Researcher: The target is a putative NrdI-like protein from Streptococcus.

Target sequence: MITLVFYSLTGQCRRFVDKLGLLDTSIELKSTANYPRMTSPFILLVPSYDDSDVELVDDFLTENVALCQGLLGSGNRNFGPEFCKTARRYAQTYGLPILHEFEFNGTDQDLEYVKGILSHES

Starting nanobody sequence: QVQLQESGGGLVQPGGSLRLSCAASGFTFSRATMSWVRQAPGEGREWVSDILPIIGATFYADSVKGRFTIARDNVKNTLYLLMDSLKSDDTAVYYCARREGVGGGGDLEGLHWGQGTQVTVSS

Modeller: All structures and binding effects here are computed, not measured, and may be mistaken.

Researcher: Numbering each chain sequentially, what happens with L52Y and I55T in the binder's CDR2?

Modeller: L52 rests on target L99 and I117, while I55 lies against target Q69 and makes a backbone hydrogen bond to H120. The mutant ranks worse than the start. It has no reliable pose, and neither mutation can be blamed individually.

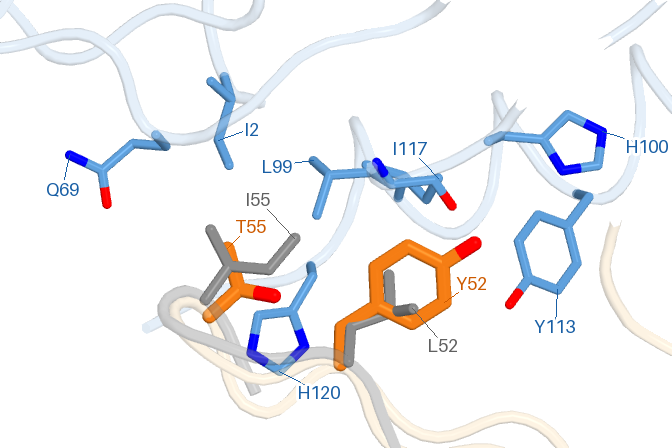
Binder L52Y and I55T overlaid on the earlier pose near target Q69, L99, I117 and H120, with old side chains gray, new ones orange and target residues blue. These views use one predicted model apiece and draw its polar contacts as dashes; a bond that most other predictions lack is treated as absent in the text.

Researcher: What about G103P, in CDR3?

Modeller: Binder G103 only grazes target H100 and E101. This mutant is a poorer predicted binder, so the start remains the running best. Its placement is uncertain, but proline restricts the backbone and may not suit the loop in this sequence.

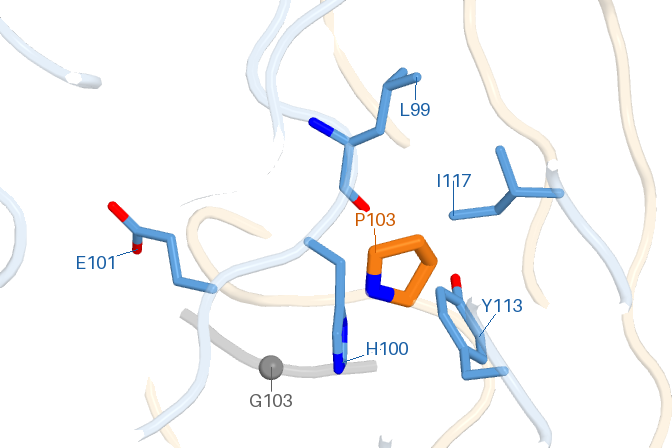
Binder G103P overlaid on the earlier pose near target H100 and E101.

Researcher: And G101A together with V102G?

Modeller: Both binder residues lightly touch target R88 and E101, and V102 also brushes R77. The mutant ranks far better and becomes the running best. G102 forms a backbone hydrogen bond to target E101, A101 keeps the same faint contacts, and binder I55 gains packing against target I117. Removing the branched valine may let the backbone approach the target's strand, though the two mutations' effects cannot be separated.

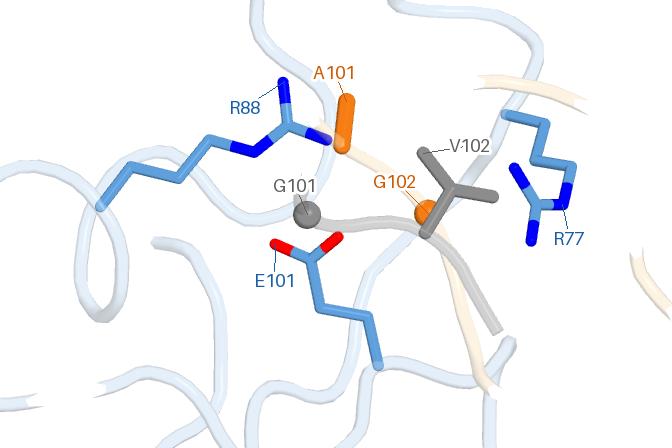
Binder G101A and V102G with target R77, R88 and E101.

Researcher: With those carried forward, how does G103H fare?

Modeller: Binder G103 now skims target R77, H100 and E101. Histidine is expected to reduce affinity greatly. No dependable pose emerges, though its ring may be too bulky so close to the strand.

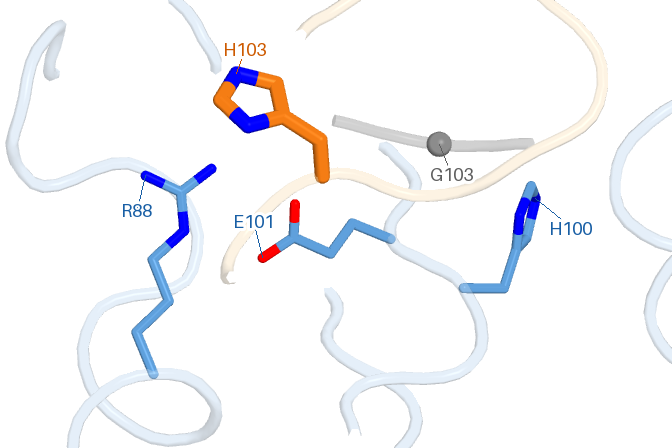
Binder G103H overlaid on the earlier pose near target R88, H100 and E101.

Researcher: What does G105L do, further along the loop?

Modeller: Binder G105 has only marginal contact with target Y113. With leucine, the modelled interaction gets much weaker. The new contacts are uncertain; perhaps the loop needs glycine's small size or flexibility here.

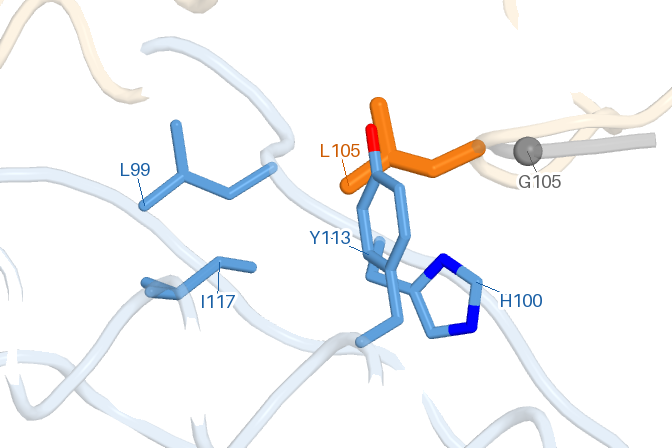
Binder G105L overlaid on the earlier pose near target H100 and Y113.

Researcher: What about L52Y on its own?

Modeller: Binder L52 sits against the hydrophobic target residues L99 and I117. The mutant is far inferior to the running best by the score. It cannot be placed with confidence, but a larger ring with a polar hydroxyl probably fits this patch less well than leucine.

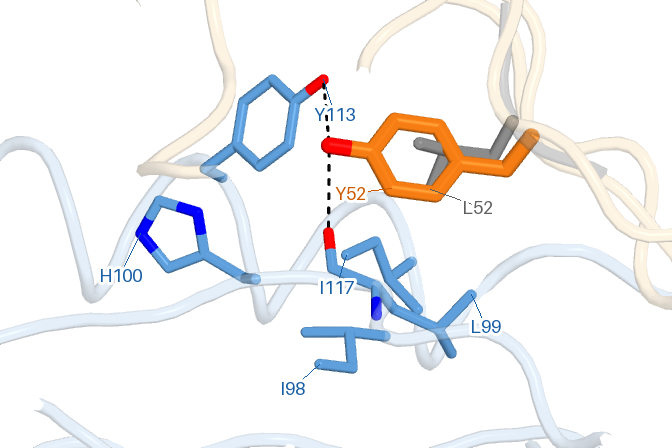
Binder L52Y with target L99, Y113 and I117.

Researcher: And G103P, now alongside A101 and G102?

Modeller: Binder G103 is in slight contact with target R77, H100 and E101. This time the mutant is a better predicted binder, and it becomes the running best. P103 packs against target E101. The same mutation ranked worse in the starting sequence, so its effect depends on its neighbours. Glycine at 102 may allow a bend that proline then steadies.

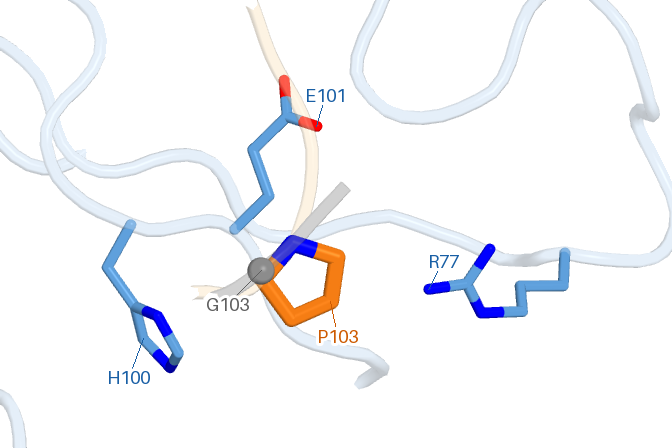
Binder G103P with target R77, H100 and E101.

Researcher: Keeping that proline, what does G102H do?

Modeller: Binder G102 makes the backbone hydrogen bond to target E101. The mutant ranks far worse and has no trustworthy pose. A side chain here may crowd the target or disfavor the backbone shape that the bond requires.

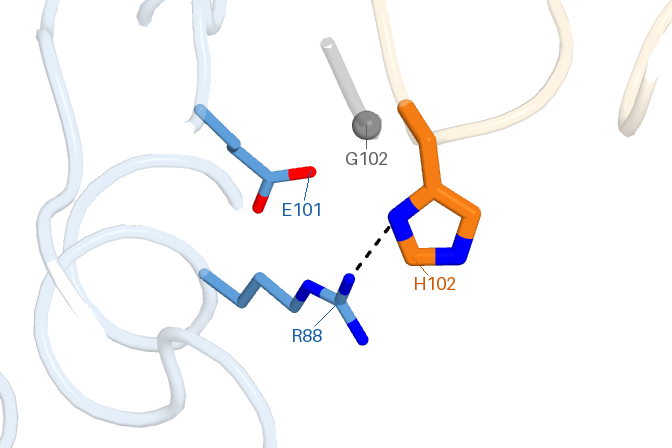
Binder G102H with target R88 and E101.

Researcher: How about L52V with E100G?

Modeller: Binder L52 contacts target L99 and I117, while binder E100 just reaches target I98. The pair is expected to reduce affinity sharply. V52 packs against target Y113 instead, and G100 has no consistent contact. Binder I55 trades target I117 for packing on I43 and H120. Binder A101 gains a backbone hydrogen bond to target R88, but those from binder G102 to target E101 and from binder G104 to target H100 disappear. This suggests that the interface shifts, and either mutation could be responsible.

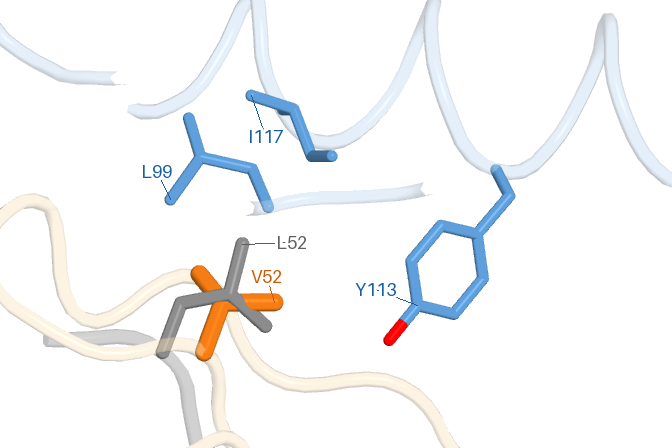
Binder L52V with target L99, Y113 and I117.

Researcher: What happens with F59M, in CDR2?

Modeller: Binder F59 lies on a target helix, against Y113, G116 and I117. The modelled interaction gets weaker. M59 keeps Y113 and G116, but both it and binder I55 lose target I117, although binder D50 gains packing against Y113. Flexible methionine probably covers this surface less well than a flat ring.

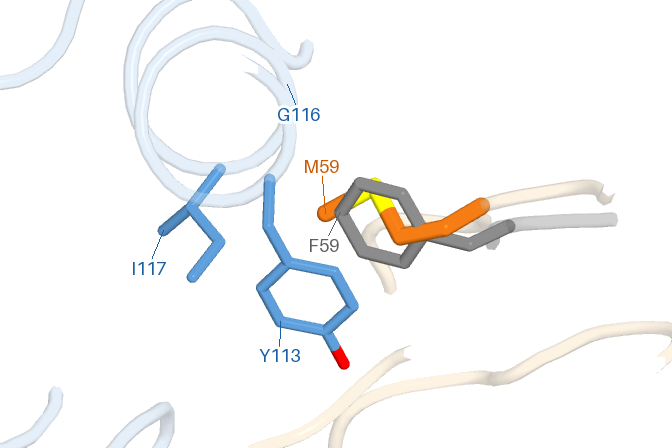
Binder F59M with target Y113, G116 and I117.

Researcher: And G105V?

Modeller: Binder G105 still only brushes target Y113. The valine mutant is a much poorer predicted binder, with no settled pose. As with leucine, the loop may be unable to accommodate the added bulk.

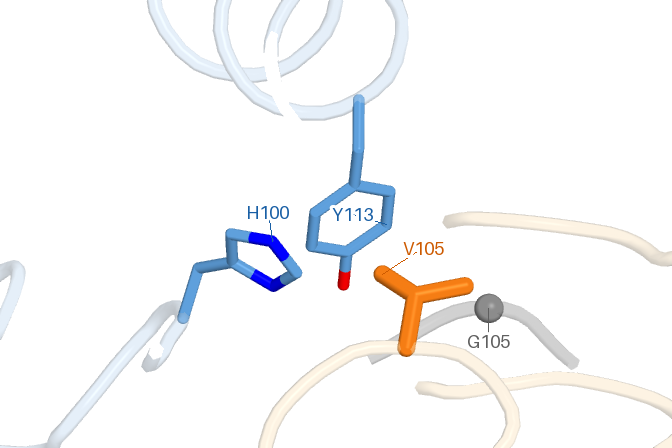
Binder G105V with target H100 and Y113.

Researcher: What comes of combining A101V and G102Y?

Modeller: In the running best, binder A101 rests against target R88, and the G102 backbone bonds to target E101. By the score, this mutant is far inferior. Its contacts cannot be assigned reliably. Losing glycine could be enough, judging by G102H, so the effect of valine remains unknown.

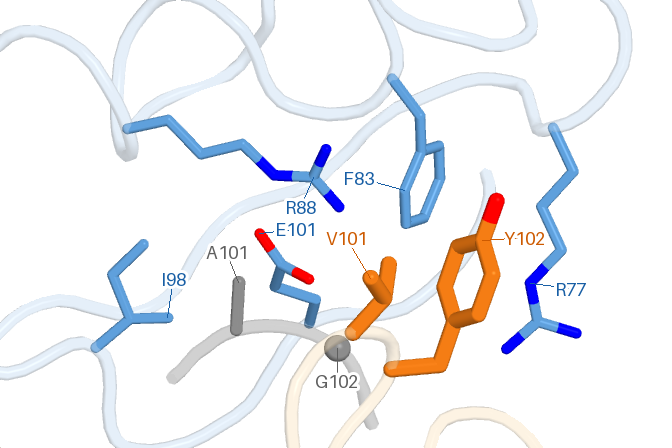
Binder A101V and G102Y with target R77, R88 and E101.

Researcher: How do E100D and G105N fare together?

Modeller: Binder E100 grazes target I98, and binder G105 grazes target Y113. The mutant ranks far worse. D100 keeps the faint contact and N105 now packs against Y113, so the contacts do not explain the result. A need for glycine's backbone freedom would fit all the substitutions at 105, but E100D may also contribute.

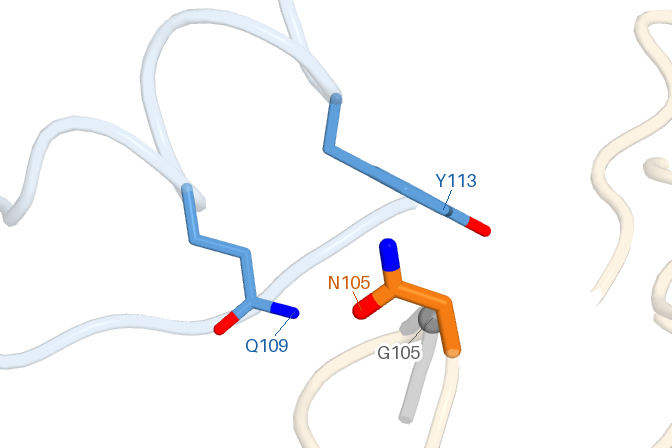
Binder G105N with target Q109 and Y113.

Researcher: What about G102T with G104P?

Modeller: These binder glycines make backbone hydrogen bonds to target E101 and H100, respectively. Replacing both makes the modelled interaction much weaker. There is no reliable pose, but branched threonine or rigid proline could pull the loop out of line with the strand.

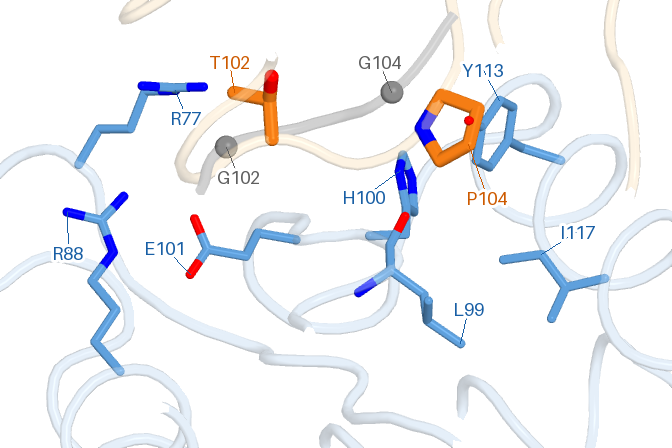
Binder G102T and G104P overlaid on the earlier pose near target H100 and E101.

Researcher: What does F59S do?

Modeller: The binder's F59 ring covers target Y113, G116 and I117. Serine gives a far poorer predicted binder. Its placement is unresolved, but such a small polar residue presumably gives up most of the hydrophobic packing that methionine partly retained.

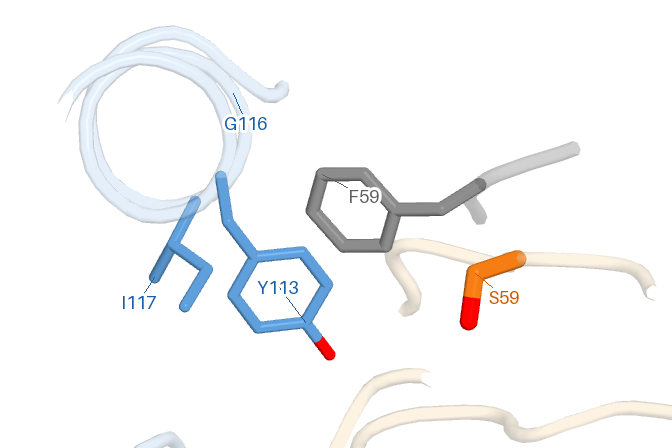
Binder F59S with target Y113, G116 and I117.

Researcher: And F59Y?

Modeller: This adds a hydroxyl to the same ring on target Y113, G116 and I117. It is expected to reduce affinity greatly. No dependable pose shows why, though the hydroxyl might clash or be buried without a partner. An aromatic ring alone seems insufficient.

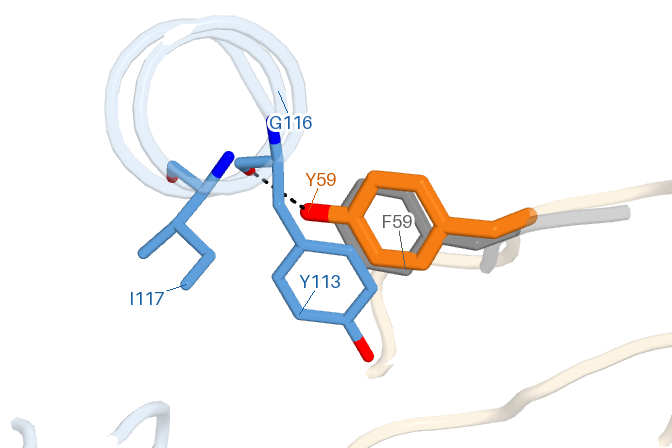
Binder F59Y with target Y113, G116 and I117.

Researcher: How does G104P fare by itself?

Modeller: Binder G104 has the backbone hydrogen bond to target H100. The mutant ranks far worse, even with G102 intact. Its pose is uncertain, but proline lacks an amide hydrogen and limits backbone angles, and either property could disrupt that bond.

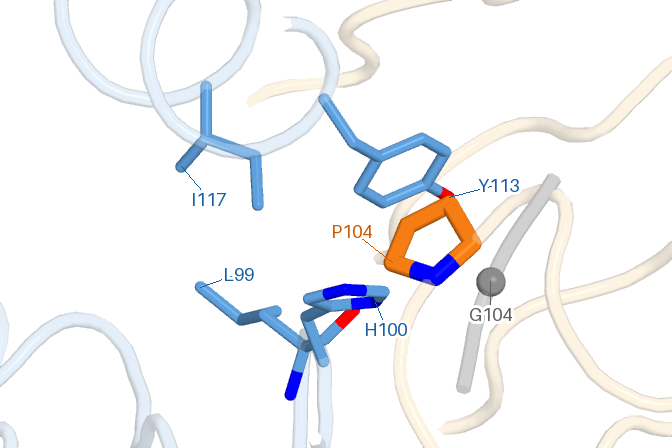
Binder G104P overlaid on the earlier pose near target L99, H100 and Y113.

Researcher: Which design is best overall?

Modeller: The one carrying G101A, V102G and G103P. It ranks far better than the start, and its interface is predicted with confidence.

Final sequence: QVQLQESGGGLVQPGGSLRLSCAASGFTFSRATMSWVRQAPGEGREWVSDILPIIGATFYADSVKGRFTIARDNVKNTLYLLMDSLKSDDTAVYYCARREAGPGGGDLEGLHWGQGTQVTVSS

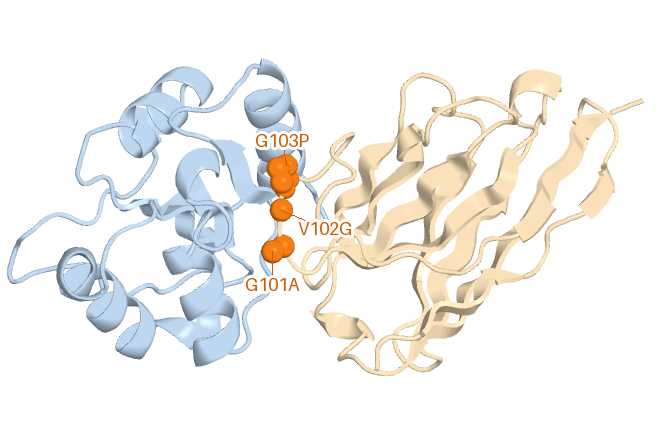
The whole final complex, with the target pale blue, the binder pale orange and the side chains that differ from the start as orange spheres.

Researcher: So what does this target want from a binder?

Modeller: The predictions favor a closely fitted hydrophobic CDR2, with leucine at 52 against target L99 and I117, and phenylalanine at 59 on the helix bearing Y113, G116 and I117. Binder P53, I54, I55 and A57 extend the packing across target P97, Q69 and H120. Binder R31 hydrogen bonds to the backbone of target G95, binder D50 hydrogen bonds to target Y113, and binder D107 and E109 form salt bridges with target R77, though no mutant tests these polar residues.

In CDR3, they favor glycines at 102 and 104, whose backbones bond to target E101 and H100, and another glycine at 105. Alanine fits at 101, against target R88, and proline at 103 helps once A101 and G102 are in place. They argue against tyrosine at 52, methionine, serine or tyrosine at 59, histidine at 102 or 103, proline at 104, and added bulk at 105.